# Substitutions in a nanobody against a succinate dehydrogenase flavin-adding protein

The target was the succinate dehydrogenase flavin-adding protein (antitoxin of CptAB) from Alphaproteobacteria.

Target sequence: MLNPQQNVTAMPQFDAPGFIEPAIDENEPIKIRRKRLKFRSWHRGIKEADILLGHFADGHLDGLDDGQLDRYENLLREPDIRIVAWITKDTPVPEYLQNDVMDMLQALDYLKIIK

Starting nanobody, numbered sequentially along the chain: EVQLQASGGGFVQPGGSLRLSCAASGYTFGINAVGWFRQAPGKEREFVSAINLGAGVRTYYADSVKGRFTISRDNSKNTVYLQMNSLRAEDTATYYCAPSLSAELARRPEFVDYWGQGTQVTVSS

Predicted starting complex, target first:
Amino acid sequence: MLNPQQNVTAMPQFDAPGFIEPAIDENEPIKIRRKRLKFRSWHRGIKEADILLGHFADGHLDGLDDGQLDRYENLLREPDIRIVAWITKDTPVPEYLQNDVMDMLQALDYLKIIK
Amino acid sequence: EVQLQASGGGFVQPGGSLRLSCAASGYTFGINAVGWFRQAPGKEREFVSAINLGAGVRTYYADSVKGRFTISRDNSKNTVYLQMNSLRAEDTATYYCAPSLSAELARRPEFVDYWGQGTQVTVSS
Repeated sequence: MLNPQQNVTAMPQFDAPGFIEPAIDENEPIKIRRKRLKFRSWHRGIKEADILLGHFADGHLDGLDDGQLDRYENLLREPDIRIVAWITKDTPVPEYLQNDVMDMLQALDYLKIIK
Repeated sequence: EVQLQASGGGFVQPGGSLRLSCAASGYTFGINAVGWFRQAPGKEREFVSAINLGAGVRTYYADSVKGRFTISRDNSKNTVYLQMNSLRAEDTATYYCAPSLSAELARRPEFVDYWGQGTQVTVSS
């Protein structure tokens, strides 16, 4: 089998981390923003990201405040392979993404419970 | 897409042992972990055991098999093994192995695209 760490870090996702972006629209109604972010969460580039982020969005987004939504939206700009590896703790979370939303994602309570 | 083949099932008496194998069918790009699941007739598929394939071994076991089953890997053979000891009638099921990006996700059936045929284990008194 290939080295799992090579696969996670060597996948050809060369998109830069996403801070070349339009400013957050401060006038977007929060209900519309949550629907948009739920859609973005379910429509990723890999299945694992779809399932992790989609179920997180369905379970938690309605309870997030504006600041938490900002942090979540910034995370969604990152490459999916990296997002999955951070959520599963397979690679360390970079300091700029160490926040309460990442903690919620890493809790995995939005997935089925495994006994 | 990577597909894994489970094999090694059979008939065994209660208290017996069996070793299942899970091997890649031609290519393994993208696999960082393997999960074992089982399904008895009329029951939902349930998690059994999982192992990462990278540095630093991480293993997971369902409570129902902990202490009786041991998951292991031989990276030189691209194979994961499930050693099943002290088998009981309730272990009778079709056993499946599935690839994953992570040992954490390998425990969760919602991340499996294709289950394959599996291998039958029958524990018969």

All structures and effects on binding were computed from a model's assessment of the interface, and none was measured.

## 1. F29S/R108N

In the starting binder, Phe29 of CDR1 lay against target Leu2. Arg108 of CDR3 contacted target Leu111 and Ile114 and hydrogen-bonded to the Lys112 backbone. With F29S/R108N, predicted binding was far weaker, and the start remained the working design. The model could not place the variant reliably. Both substitutions removed nonpolar surface, a plausible cause, but their effects could not be separated.

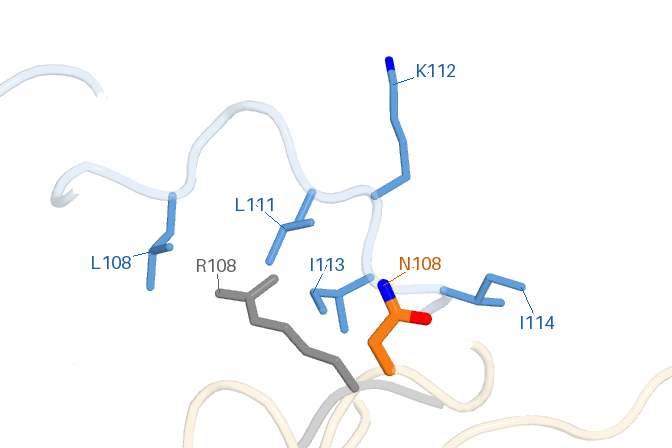
R108N beside target Leu111, Lys112 and Ile114, with the old side chain gray, the new one orange and target residues blue. Only one of the repeated predictions is pictured each time, with dashes for its possible hydrogen bonds; a bond that most other predictions lack is treated as absent in the text.

## 2. R58N/E104D/F111Y

Binder Arg58 in CDR2 formed a salt bridge with target Asp90, and Glu104 in CDR3 touched target Thr88 and Leu108. Phe111, also in CDR3, sat among target Glu48, Ile51, Leu52 and Leu111, its backbone hydrogen-bonded to Lys47. The calculation strongly disfavored R58N/E104D/F111Y, which was dropped. No dependable pose emerged. One possible cost was a tyrosine hydroxyl entering the largely nonpolar site of Phe111.

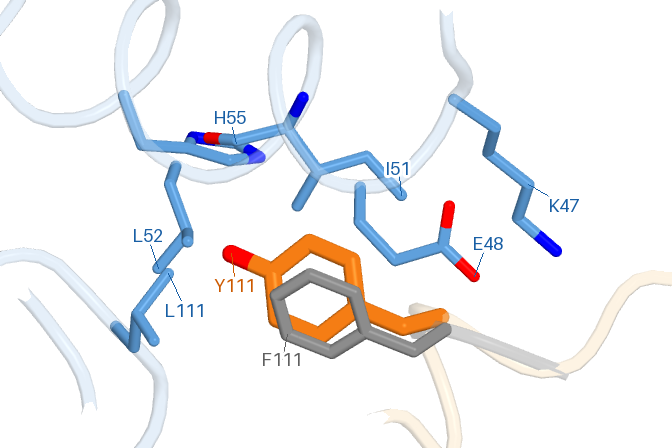
F111Y laid onto the earlier pose, among target Glu48, Ile51, Leu52 and Leu111.

## 3. S102I/L105F/F111Y

This step paired F111Y with two other CDR3 substitutions. Ser102 had rested on target Thr88 and hydrogen-bonded to Asp90, while Leu105 had contacted target Glu48, Leu52 and Thr88. Computed binding went down sharply, and nothing was kept. The variant's position was uncertain. Isoleucine cannot make serine's side-chain hydrogen bond, and three larger residues may have crowded the loop off the target.

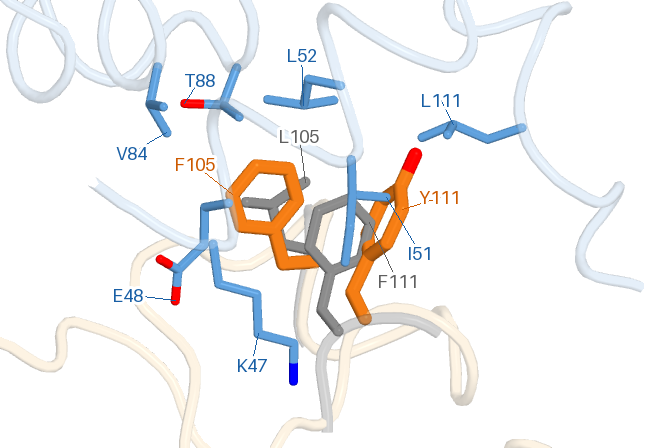
F111Y and L105F laid onto the earlier pose, near target Glu48, Leu52 and Thr88.

## 4. L101V/E110R

In CDR3, Leu101 leaned on target Glu48, whereas Glu110 only grazed target Lys47, Ile51 and Leu111. L101V/E110R was predicted to diminish binding and was not adopted.

The binder shifted. Val101 contacted target Glu48 and Val84, the Arg110 backbone hydrogen-bonded to target Lys47, and binder Asn32 and Ala103 reached target Asp90. However, Leu105 left target Thr88, and Phe111 lost target Leu52 and Leu111. The lost hydrophobic packing probably outweighed the gains.

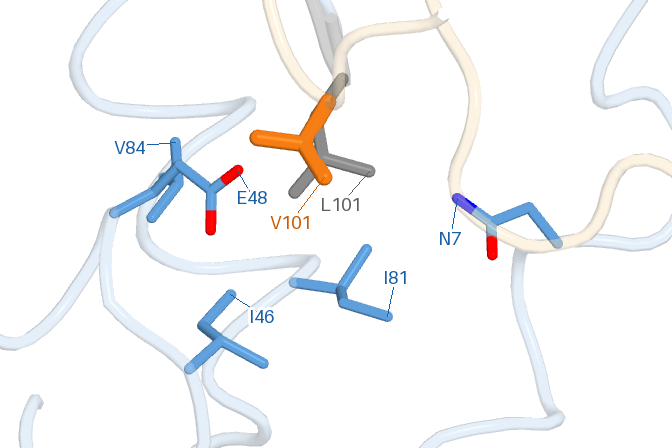
L101V with target Glu48, Ile81 and Val84.

## 5. A55G/E104V/R108Y

Ala55 in CDR2 had no stable contact with the target. Glu104 touched target Thr88 and Leu108, and Arg108 engaged target Leu111, Ile114 and the Lys112 backbone. Computed binding went up with A55G/E104V/R108Y, and this variant became the working design.

Gly55 likewise made no lasting contact, Val104 kept target Thr88, and Tyr108 kept target Leu111. The gains appeared at unchanged binder Glu110, which now lay against target Ile51 and hydrogen-bonded to His55. Uncharged side chains may have suited this fairly nonpolar surface and let CDR3 settle, although no single substitution could be credited.

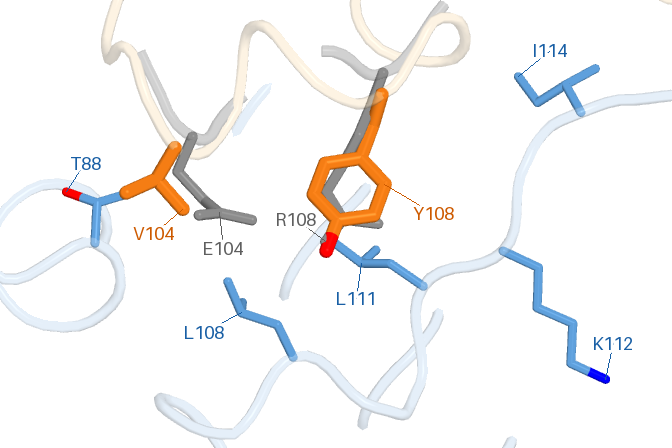
R108Y and E104V with target Thr88, Leu108 and Leu111.

## 6. F29Y/S102Q

In the new working design, Phe29 no longer touched the target consistently, while Ser102 still met target Thr88 and Asp90. By the model, F29Y/S102Q was much less likely to bind, so it was set aside. No reliable arrangement was found. Glutamine may have been too long to reproduce serine's close hydrogen bond, though a contribution from Tyr29 was not excluded.

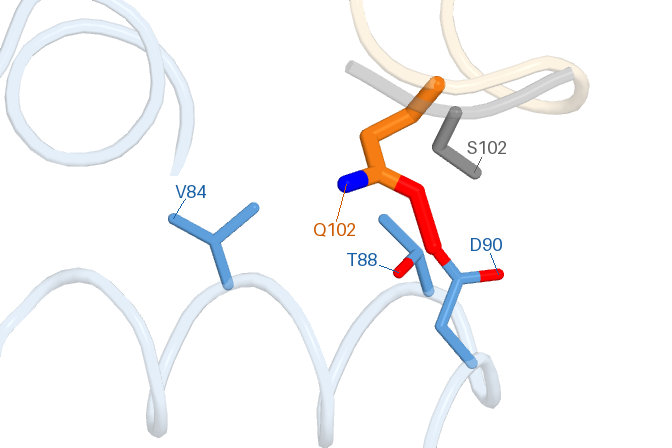
S102Q with target Val84, Thr88 and Asp90.

## 7. L101I/F111Y

Binder Leu101 contacted target Glu48, and Phe111 occupied the patch formed by target Ile51, Leu52 and Leu111. After L101I/F111Y, predicted binding was far weaker, and the working design stood. The model gave no trustworthy pose. Both changes were chemically conservative, suggesting little tolerance for branching near the backbone at 101, a hydroxyl at 111, or both.

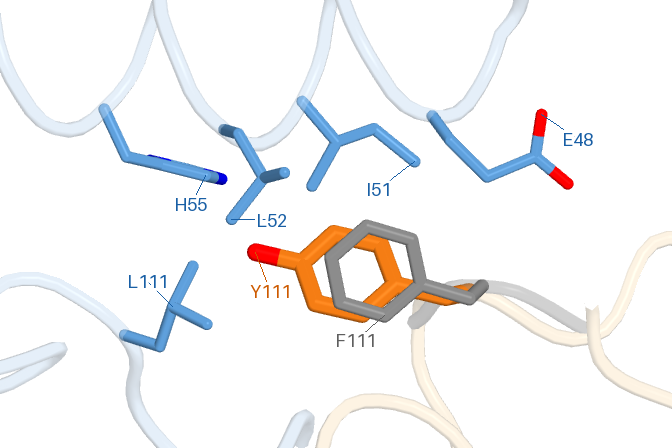
F111Y superimposed on the earlier pose, with target Ile51, Leu52, His55 and Leu111.

## 8. S102D/Y108L

Ser102 hydrogen-bonded to target Asp90, and Tyr108 rested on target Leu111. S102D/Y108L was heavily disfavored by the calculation and discarded. Its contacts could not be assigned. Aspartate would have brought a negative charge next to target Asp90, and leucine lacks tyrosine's broad ring, so either could have contributed.

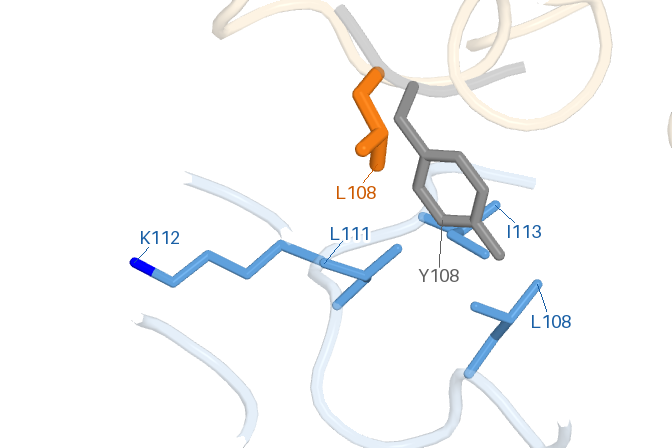
Y108L with target Leu111, Lys112 and Ile113.

## 9. L101G/S102L/F111L

The replaced residues had covered target Glu48 (Leu101), Thr88 and Asp90 (Ser102), and the patch around Leu52 (Phe111). L101G/S102L/F111L was predicted to diminish binding greatly and was not retained. The binder had no well-defined placement. Removing a side chain, a hydrogen-bonding hydroxyl and an aromatic ring together probably left CDR3 poorly anchored.

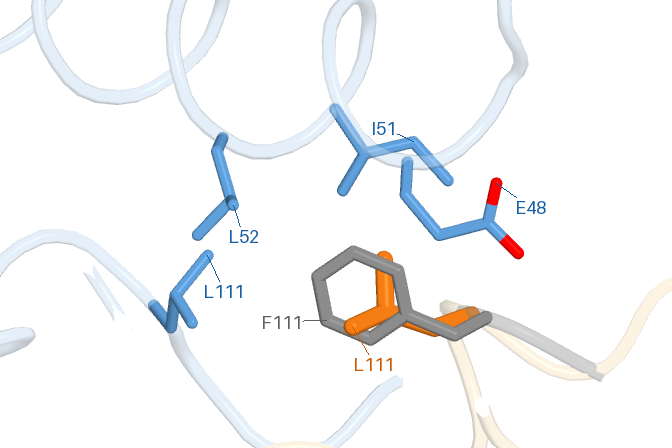
F111L laid onto the earlier pose, with target Glu48, Ile51, Leu52 and Leu111.

## 10. F29E/R58K

Binder Phe29 lacked a steady partner on the target, and Arg58 formed its salt bridge with target Asp90. F29E/R58K was predicted to boost binding, and both substitutions joined the working design.

Glu29 made no persistent contact, and Lys58 only brushed target Lys89. The contacts did not explain the gain, but they suggested that the salt bridge was dispensable.

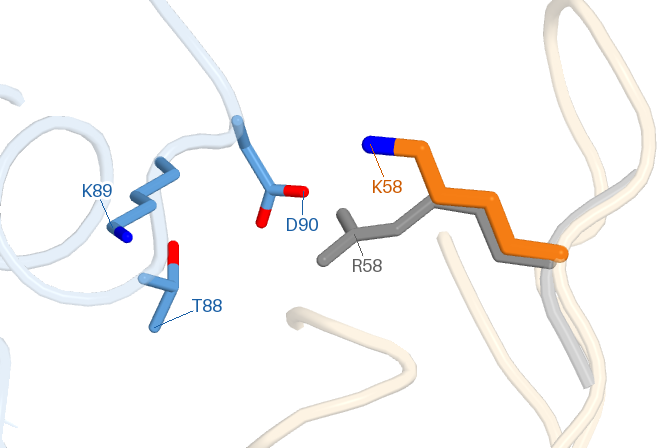
R58K with target Thr88, Lys89 and Asp90.

## 11. S102N/V112T

Ser102 contacted target Thr88 and hydrogen-bonded to Asp90, while Val112 in CDR3 only skimmed target Lys47. Computed binding went down with S102N/V112T, leaving the working design unchanged.

Asn102 touched both of serine's partners but hydrogen-bonded to Thr88 instead of Asp90, and Thr112 stayed marginal. Binder Glu110 lost target Ile51 and His55 and bonded to the Lys112 backbone. The larger amide may have nudged the loop into a less favorable set of hydrogen bonds.

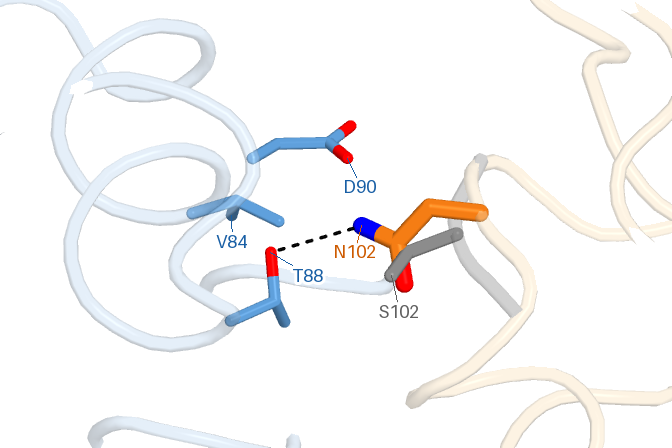
S102N with target Val84, Thr88 and Asp90.

## 12. L101E/V112L/D113W

Leu101 lay against target Glu48. Val112 lightly touched target Lys47, with which Asp113 of CDR3 formed a salt bridge. The model rated L101E/V112L/D113W far less likely to bind, and it was dropped. No credible pose resulted. Charge offered a likely explanation, since Glu101 would have faced another glutamate and tryptophan could not preserve the salt bridge.

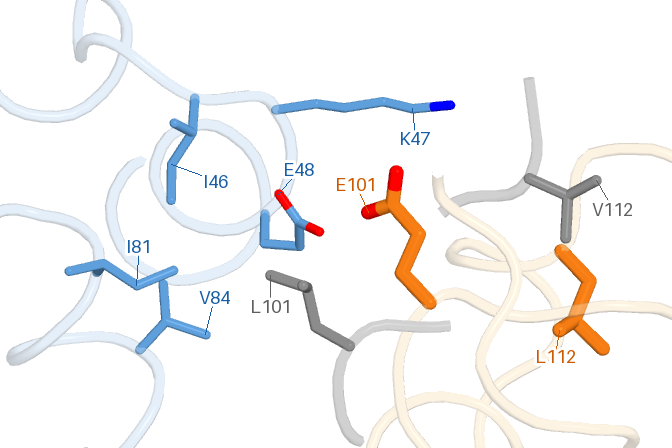
L101E and V112L with target Ile46, Lys47 and Glu48.

## 13. Y108Q/F111Y

Tyr108 by now extended across target Leu111, Lys112 and Ile113, and Phe111 still sat against target Ile51, Leu52 and Leu111. Predicted binding was much weaker for Y108Q/F111Y, which was not carried forward. The binding geometry was unresolved. Glutamine gave up an aromatic surface, and the recurring losses with Tyr111 pointed to its hydroxyl, although F111Y was never tested alone.

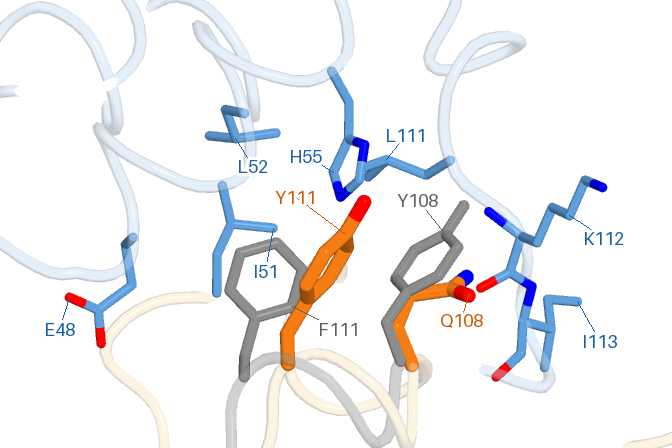
F111Y and Y108Q laid onto the earlier pose, with target Ile51, Leu52, Leu111 and Ile113.

## 14. L101E/P109A/F111L

Within CDR3, Leu101 contacted target Glu48, Pro109 rested on target Ile113, and Phe111 filled its nonpolar site. The calculation strongly disfavored L101E/P109A/F111L, and the working design was kept.

The binder adopted a different pose. Glu101 touched target Lys47, Ala109 had no stable partner, and Leu111 retained only target Ile51. Repulsion from target Glu48, a looser loop and the missing ring could each have promoted the move.

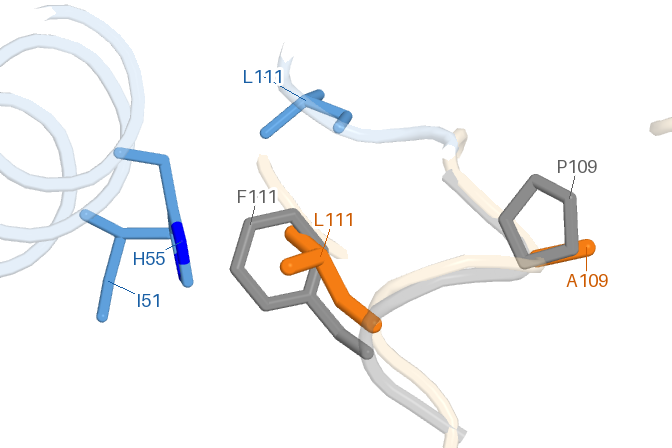
F111L and P109A with target Ile51, His55 and Leu111, the old binder laid onto the new pose.

## 15. L101I/S102E/E110Y

Leu101 touched target Glu48, Ser102 engaged target Thr88 and Asp90, and Glu110 contacted target Ile51 and hydrogen-bonded to His55. Computed binding fell steeply with L101I/S102E/E110Y, and none of the three was kept.

In a shifted pose, Ile101 still met target Glu48. Glu102 stayed on target Thr88 but placed its charge close to Asp90, and Tyr110 only grazed target Ile51, Leu111 and Ile114. Like-charge repulsion and the lost hydrogen bonds were the likely costs.

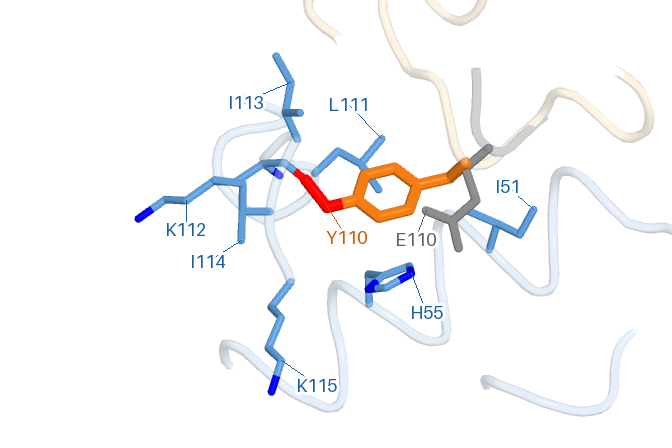
E110Y with target Ile51, His55, Leu111 and Ile114.

## 16. S102I/Y108S

Ser102 sat at target Thr88 and Asp90, and Tyr108 lay along target Leu111 to Ile113. S102I/Y108S was predicted to diminish binding severely and was set aside. The model did not settle on a pose. Isoleucine presumably forfeited the bond to Asp90, while serine was probably too small to cover the target loop.

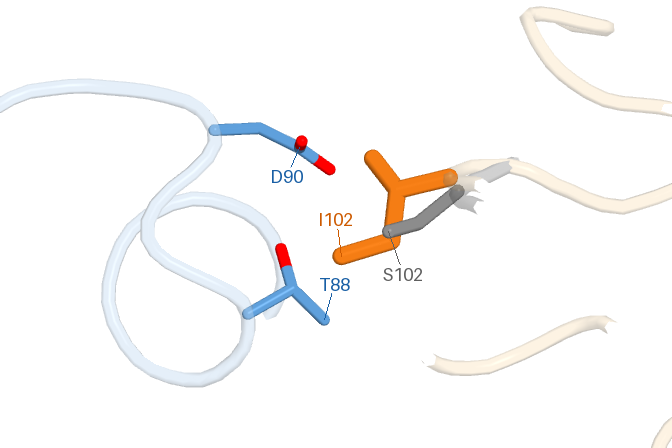
S102I superimposed on the earlier pose, with target Thr88 and Asp90.

## 17. L101I/L105K/R107M

Leu101 contacted target Glu48, Leu105 lay among target Glu48, Leu52 and Thr88, and Arg107 in CDR3 made only glancing contact with target Leu108 and Ile113. By the model, L101I/L105K/R107M was far less likely to bind, and it was not adopted. Its placement was unreliable. Burying a lysine beside target Leu52 may have cost more than nearby Glu48 could repay, but Ile101 also appeared in other disfavored variants.

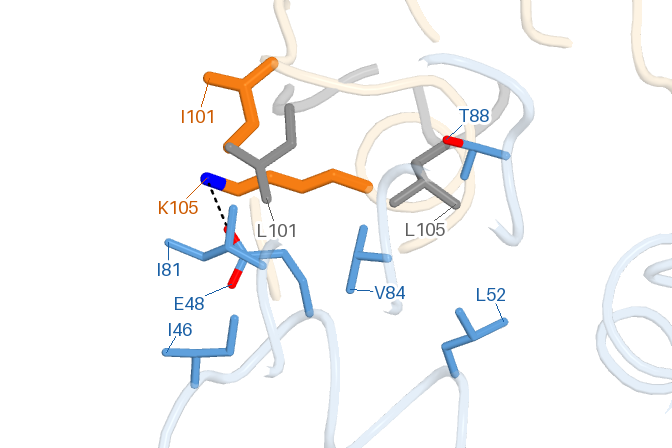
L105K and L101I with target Glu48, Leu52, Val84 and Thr88.

## The final design

The best design combined A55G/E104V/R108Y from step 5 with F29E/R58K from step 10. Its predicted binding was far stronger than that of the start, and its interface was modelled with confidence.

Final sequence: EVQLQASGGGFVQPGGSLRLSCAASGYTEGINAVGWFRQAPGKEREFVSAINLGGGVKTYYADSVKGRFTISRDNSKNTVYLQMNSLRAEDTATYYCAPSLSAVLARYPEFVDYWGQGTQVTVSS

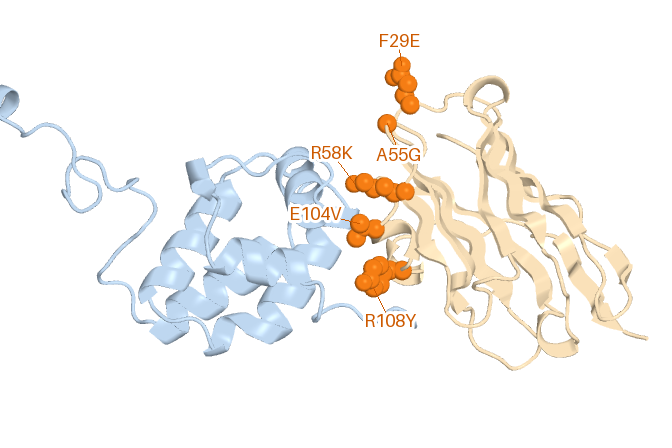
The final complex, with the target pale blue, the binder pale orange and side chains that differ from the start as orange spheres.

## What the predictions favored

The predictions favored an interface carried by CDR3. Because substitutions always came in groups, the preferences at individual positions remained inferences.

At the center, the calculation favored hydrophobic side chains of a particular shape: Phe111 against target Ile51, Leu52 and Leu111, Leu105 among target Glu48, Leu52 and Thr88, and Leu101 along target Glu48. Beside them, small nonpolar Val104 met target Thr88, while aromatic Tyr108 and rigid Pro109 covered the target loop from Leu111 to Ile113.

The favored polar contacts were a small hydroxyl at binder 102 for target Asp90, glutamate at 110 for target His55, and aspartate at 113 for target Lys47. Outside CDR3, positions 29, 55 and 58 accepted some changes, including loss of the Arg58 salt bridge.

Every variant that replaced binder Leu101, Ser102, Leu105 or Phe111 was disfavored, even when the change was conservative. The predictions argued particularly against tyrosine or leucine at 111, anything larger than serine at 102, added bulk or charge at 105, smaller nonaromatic residues at 108, and acidic side chains facing target Glu48 or Asp90.